The site on this CopG-family ribbon-helix-helix protein poses a mixed chemical problem. Its helices and loops place oily leucine, isoleucine and methionine side chains among hydroxyl groups, charges and polar backbone. A binder has to cover the former while leaving the latter with partners, either its own or water.

The target sequence: MVKKMMLSTKQKQIFTIAILLSSGKQVSATVILNEVGCSIASLSRYLRDLRETYNVTIKYSKSNHSYQLTDFGRLTPFEINQMKQSISKAKELTSYKIISLTKTSKVSISISLSKLALLKLESTAKEMKVSRSHLIETLINSM

The starting design, a 63-residue minibinder with three helices: PPPTKREFLRGLRQAVREARRALRYSDDQERTVRRVFRKYGRRTGAPRLFANLASIFLILLNQ

Structure prediction before any mutation:
């Protein structure tokens, strides 16, 4: 059974914020932005999402430019561990499950490419005299 | 001089392996992938082709 195993980019970012704040210590805005890779405007929206979803209290310190989770609400240690596992599994699945599915399947996987990406793939294949399938397999399987 | 098929594929395999390792500790997938593929594109002598393949690799990572 293969359920949808991918976290959206937004979900990864929100989970990363929750994990960073999960110690209950102050975490600087700069550390959060660098670790998450988002804008300050996005961070504000993600913090609102966390407050609404888990009923947490997140305080901002103007003097330290930092955030602190002071009331965990429904963000239990179990929830944090599930978030950590989801991020770890998503990164591992991207590396191993794609390779495993390709190596164990007799049928080529279907991928969705934009028209521009398909042209890039085809021109590269033609220039280097390598099949499109070989290029895709190399991108998926090289571990 | 342009790379041979063998040199190209070896460089590509190296780029993918390094990108996947770097992604374990990355907070920005696109920046990480493009940095690594640029490095191996220069080393292999095929910078434009590796830039194209970085775009495709990013699509495959996010399906």

All structures and binding effects here are inferred by computation, and none is measured. Each trial makes one mutation in the template, meaning the best design so far. Residues belong to the binder unless marked as the target's.

Q: The Q63W variant and the template bind the target about equally. True or false?

A: False; the variant is predicted to bind worse. The terminal Q63 has no lasting partner. Tryptophan reaches target I111, and some contacts form elsewhere, but I56 leaves target K120 and L121, and R20 loses a backbone hydrogen bond. These losses may outweigh the gains.

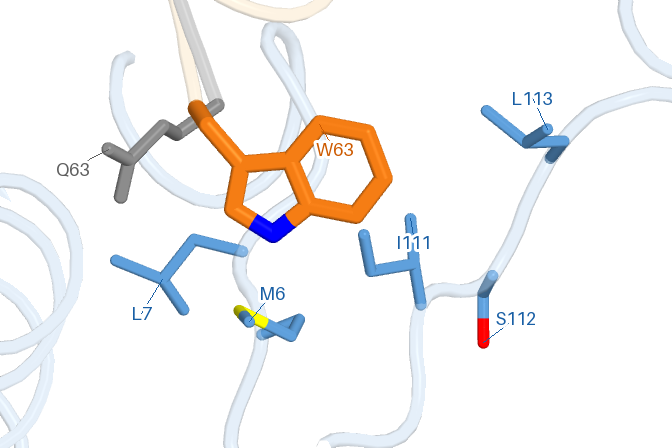
Q63W near target M6, L7, I111, S112 and L113, with the old side chain gray, the new one orange and target residues blue. In every panel, a dashed line is a polar contact in that particular model; the discussion ignores those that don't recur across predictions.

Q: Should I prioritize L12N when choosing which binders to make?

A: No, deprioritize it; predicted binding falls. Both side chains meet target T138 from helix 1, but a polar amide probably suits this spot less well than leucine. Neighboring contacts also change, with N52 hydrogen-bonding to target T124 as L53 leaves it.

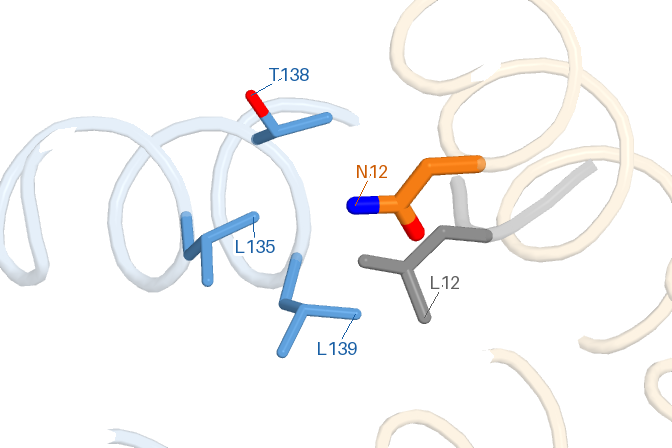
L12N beside target L135, T138 and L139.

Q: Is the L61N variant worth synthesizing if my goal is tighter binding?

A: Probably not; modelled binding looks unchanged. In this template, neither leucine nor asparagine engages the target consistently from this position late in helix 3.

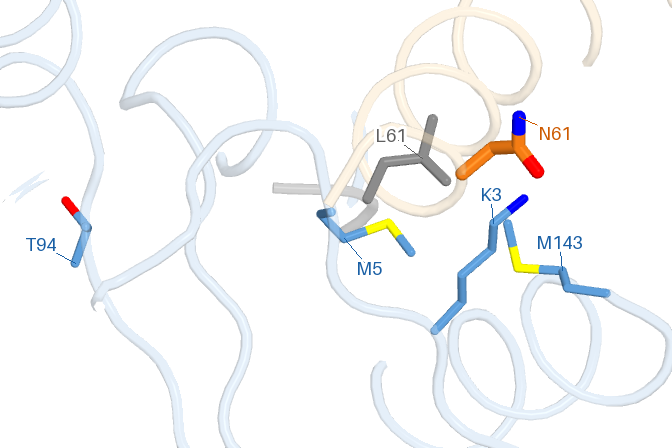
L61N with target K3, M5, T94 and M143.

Q: The N62D variant binds about as well as the template. True or false?

A: True, as computed. Neither the amide nor the acid holds onto the target from the end of helix 3. Elsewhere, Q63 picks up target S112 while L9 releases target V130.

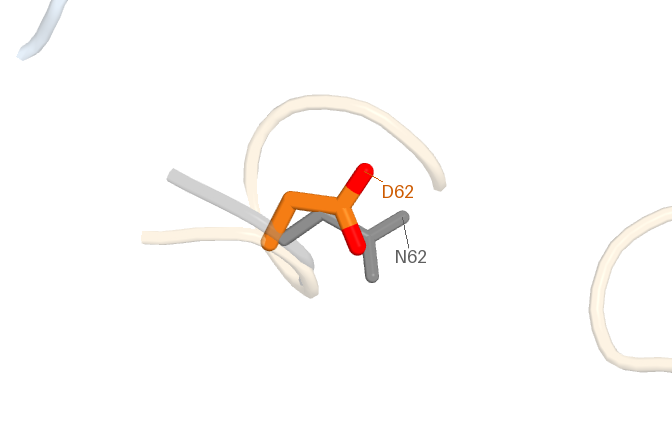
N62D, with no target residue close enough to draw.

Q: Should T4S be a priority?

A: There is no particular reason; predicted binding is about the same. This loop residue just before helix 1 only grazes target M128, and serine does likewise while keeping the hydroxyl group.

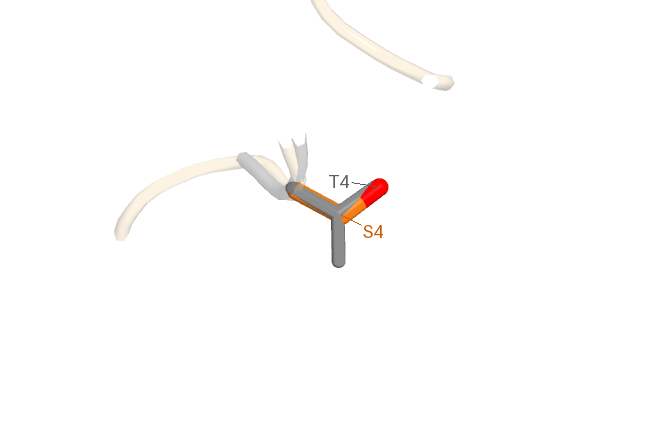
T4S, with no target residue in range.

Q: Is R20M worth making for tighter binding?

A: Yes, likely; it is predicted to bind better and becomes the template. In helix 1, R20 hydrogen-bonds to the backbone of target L139 and I140 and rests against target M143. Methionine keeps only the M143 contact. The binder shifts, bringing V16 to target M143 and I56 to target A117, while L9 leaves target V130 and I56 leaves target K120. A neutral, flexible chain may suit this oily patch better than a charge that must shed water.

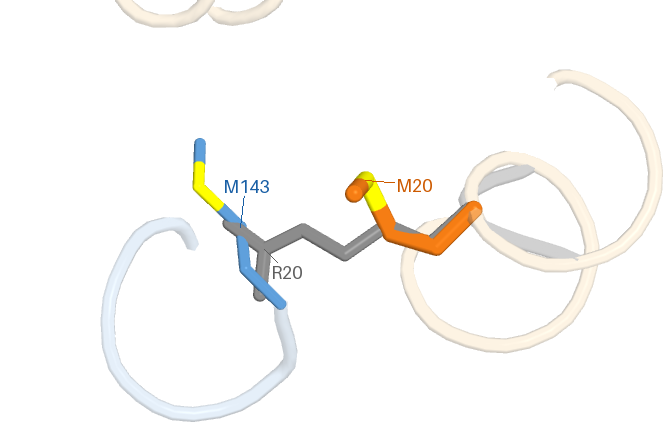
R20M beside target M143.

Q: T4L leaves binding about where it is. True or false?

A: False; predicted binding is far worse. Leucine, like threonine, only brushes target M128, although the binder changes position. The contacts do not explain so large a drop. Since serine is tolerated, the approach to helix 1 may need a polar residue.

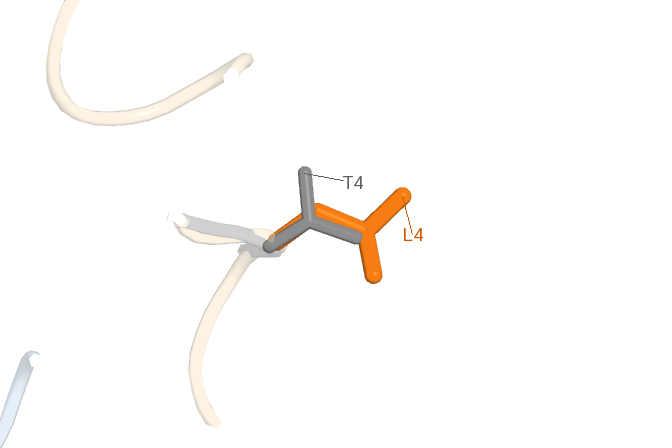
T4L, with no target residue near enough to show.

Q: Should I prioritize L53D?

A: No; computed binding falls sharply. L53 in helix 3 lies against target T124, and with aspartate no reliable bound arrangement emerges. Burying a charge in place of a hydrophobic side chain plausibly disrupts the interface or the binder's fold.

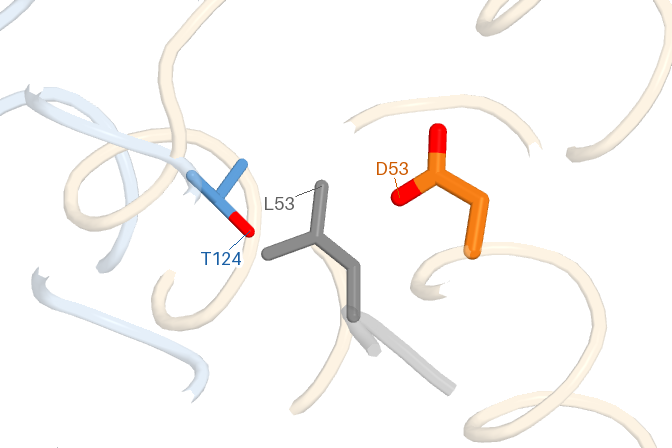
L53D overlaid on the template's pose, beside target T124.

Q: Is the F8Y variant worth synthesizing for a tighter grip?

A: No, it is expected to bind far worse. F8 in helix 1 touches target M128 and L135, whereas tyrosine retains only M128. The binder moves, and despite new contacts from L9 and L53, R13 and R17 leave target S142 and V16 leaves target L139. The added hydroxyl probably fits poorly in this nonpolar spot.

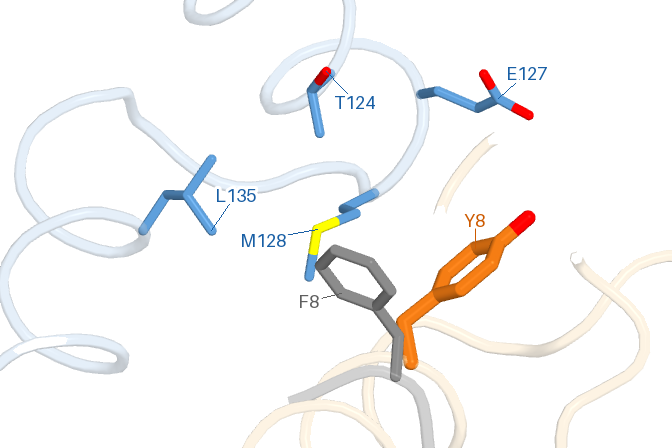
F8Y among target T124, E127, M128 and L135.

Q: The T4K variant and the template bind about equally. True or false?

A: True, according to the prediction. Lysine skims target M128 much as threonine does. With serine and lysine accepted and leucine penalized, polarity seems to matter more here than size.

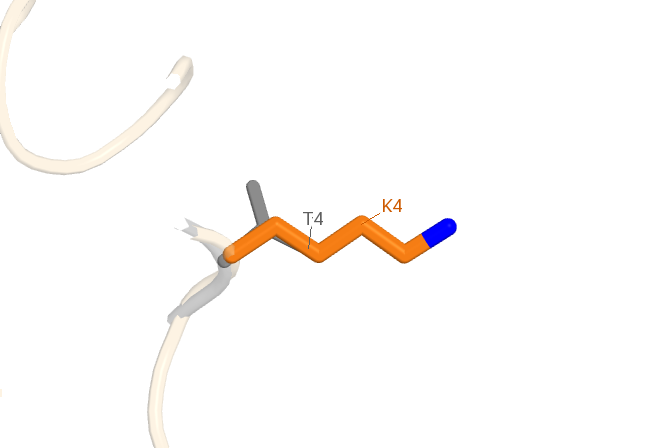
T4K, with no target residue close enough to appear.

Q: Should D28W move up my list of binders to make?

A: There is no particular reason; modelled binding holds level. Neither residue in this loop keeps a contact with the target. A salt bridge appears between R48 and target E127, without evident net benefit.

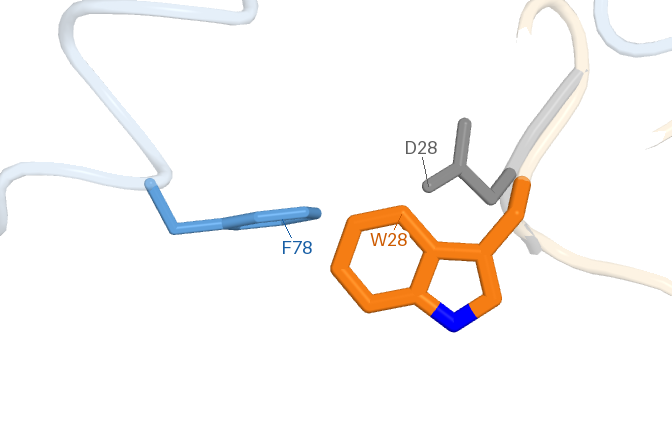
D28W with target F78.

Q: Is L49M worth synthesizing if I want tighter binding?

A: No, it is predicted to bind worse. From helix 3, both residues meet target T124, E127 and M128, though the binder shifts and F8 gains target T124. Leucine's compact branch may fit this surface better than methionine's longer chain.

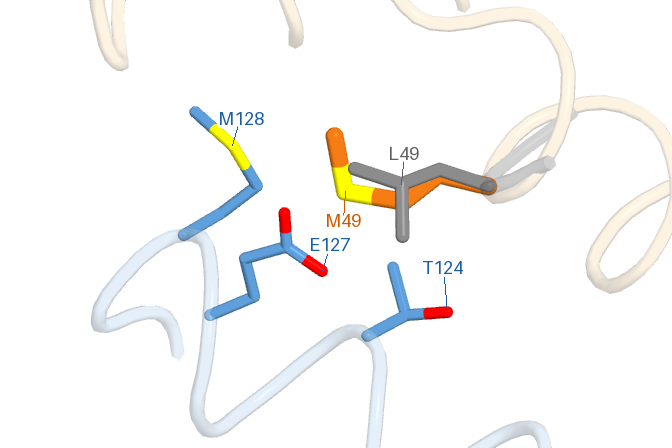
L49M against target T124, E127 and M128.

Q: R34E makes little difference to binding. True or false?

A: False; the variant is computed to bind far worse. R34 in helix 2 has no persistent target partner, yet with glutamate the binder cannot be placed with confidence. Direct contacts offer no explanation, though the charge reversal might disturb the fold or longer-range electrostatics.

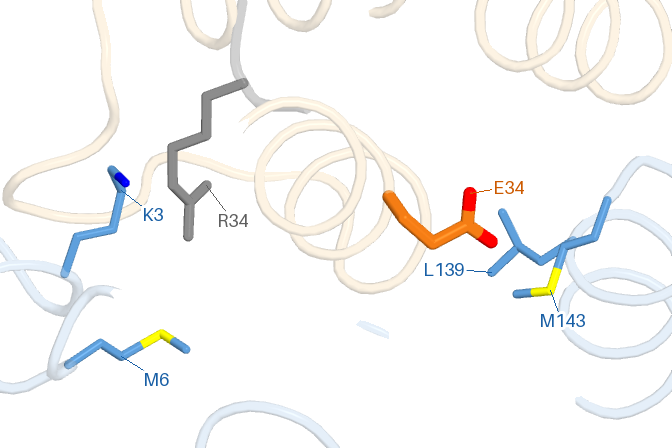
R34E overlaid on the template's pose, with target K3, M6, L139 and M143.

Q: Should I give I59E priority?

A: Yes; predicted binding rises, and the mutation joins R20M in the template. I59 in helix 3 leans on target L113, whereas glutamate hydrogen-bonds to both the backbone and side chain of target S114. As the binder resettles, R48 forms a salt bridge with target E127, I56 trades target A117 for K120, and F37 leaves target L139. The carboxylate probably helps by satisfying polar groups on this target loop.

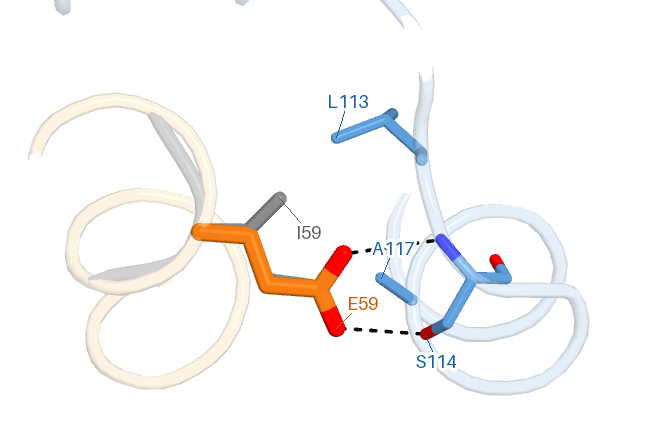
I59E beside target L113, S114 and A117.

Q: Is Q63L worth making to tighten binding?

A: No, it is expected to bind worse. In this template, Q63 hydrogen-bonds to the backbone of target S112, and leucine exchanges that bond for contact with target I111. As with tryptophan, reaching that oily residue apparently fails to repay what is lost.

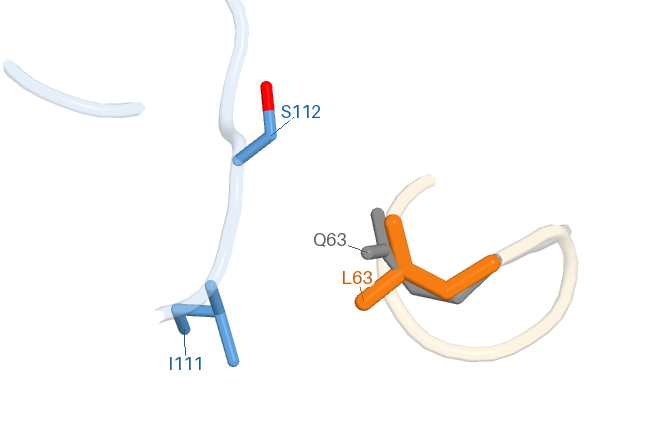
Q63L near target I111 and S112.

Q: The L49F variant matches the template in binding. True or false?

A: False; its modelled binding is weaker. Phenylalanine touches target T124, E127 and M128 just as leucine does, so the ring adds bulk without new partners and may fit less comfortably.

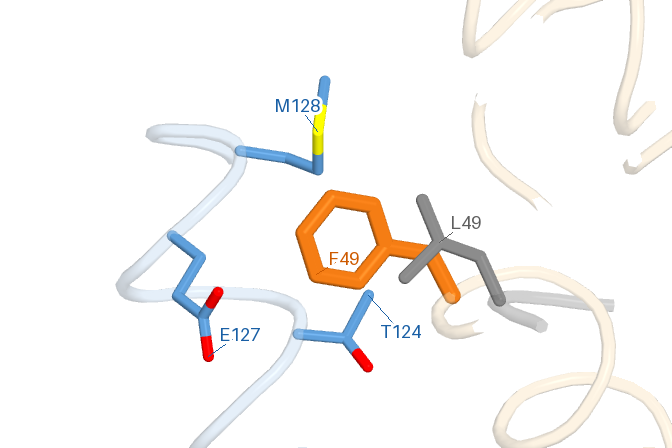
L49F against target T124, E127 and M128.

Q: Should I prioritize L49Y?

A: No; predicted binding drops. Tyrosine keeps leucine's partners while the binder shifts, letting F37 regain target L139 and N52 hydrogen-bond to target T124. Methionine, phenylalanine and tyrosine all trail leucine, which suggests that shape matters here.

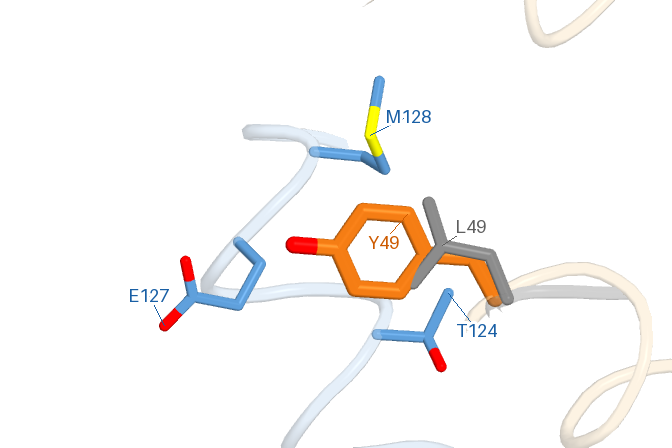
L49Y against target T124, E127 and M128.

Q: Is I56V worth synthesizing if my goal is tighter binding?

A: Yes, likely; computed binding improves, and the template takes on this mutation. In helix 3, isoleucine contacts target K120, L121 and L139, while valine sits against target A117 and L121. F8 also gains target T124, and R17 loses target S142. The smaller branched side chain may let the helix settle more snugly.

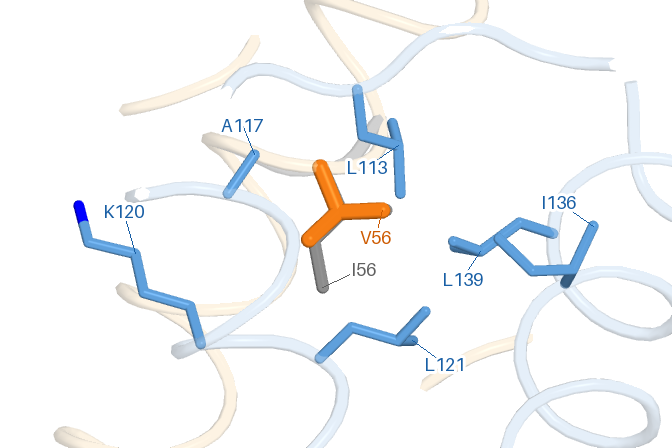
I56V among target L113, A117, K120, L121, I136 and L139.

Q: The V56Y variant and the template bind about equally. True or false?

A: False; the variant is predicted to bind far worse. Tyrosine keeps valine's partners and adds target L113 and L139, and R13 and R17 gain contacts too. However, L60 loses target I136 and L139. The large ring probably crowds its neighbor out of this hydrophobic patch.

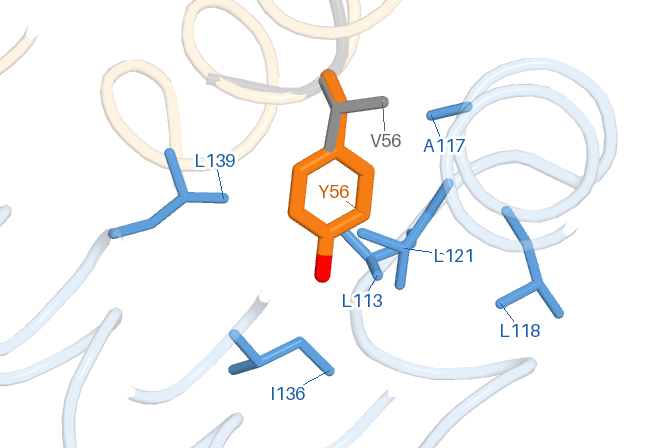
V56Y among target L113, A117, L118, L121, I136 and L139.

The best design overall carries R20M, I56V and I59E. It is predicted to bind far better than the start, with a confidently modelled interface.

Its sequence: PPPTKREFLRGLRQAVREAMRALRYSDDQERTVRRVFRKYGRRTGAPRLFANLASVFLELLNQ

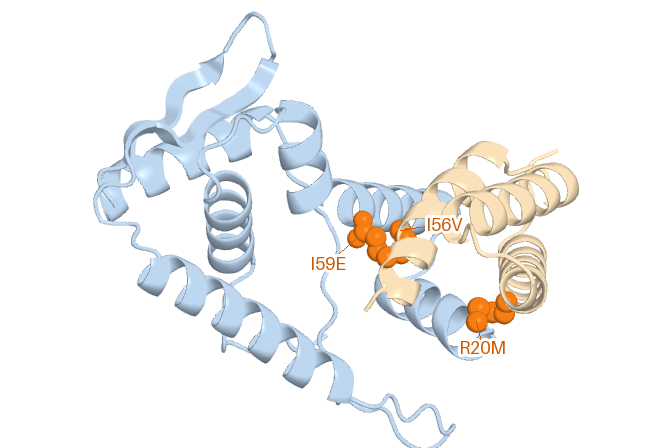
The final complex, with the target pale blue, the binder pale orange and the side chains changed by R20M, I56V and I59E as orange spheres.

For this target, the predictions favor a hydrophobic face of well-fitted side chains. On helix 1, that means phenylalanine at 8 against target T124 and M128, leucine at 12 against target T138 and L139, and methionine at 20 against target M143. On helix 3, it means leucines at 49 and 53 around target T124 and a small valine at 56 against target A117 and L121. V16, F37, F57 and L60 also surround target L139, though no trial tests them.

Alongside that face, the predictions favor polar partners, chiefly glutamate at 59 for target S114 and glutamine at 63 for the backbone of target S112. R48 and S55, both untested, pair with target E127 and K120, respectively. Positions 28, 61 and 62 tolerate the changes tried.

The predictions argue against polar replacements at 12 and 53, tyrosine at 8 or 56, longer or aromatic residues at 49, and oily residues at 4 or 63. They also favor keeping arginine over glutamate at 34, even though it has no steady partner on the target.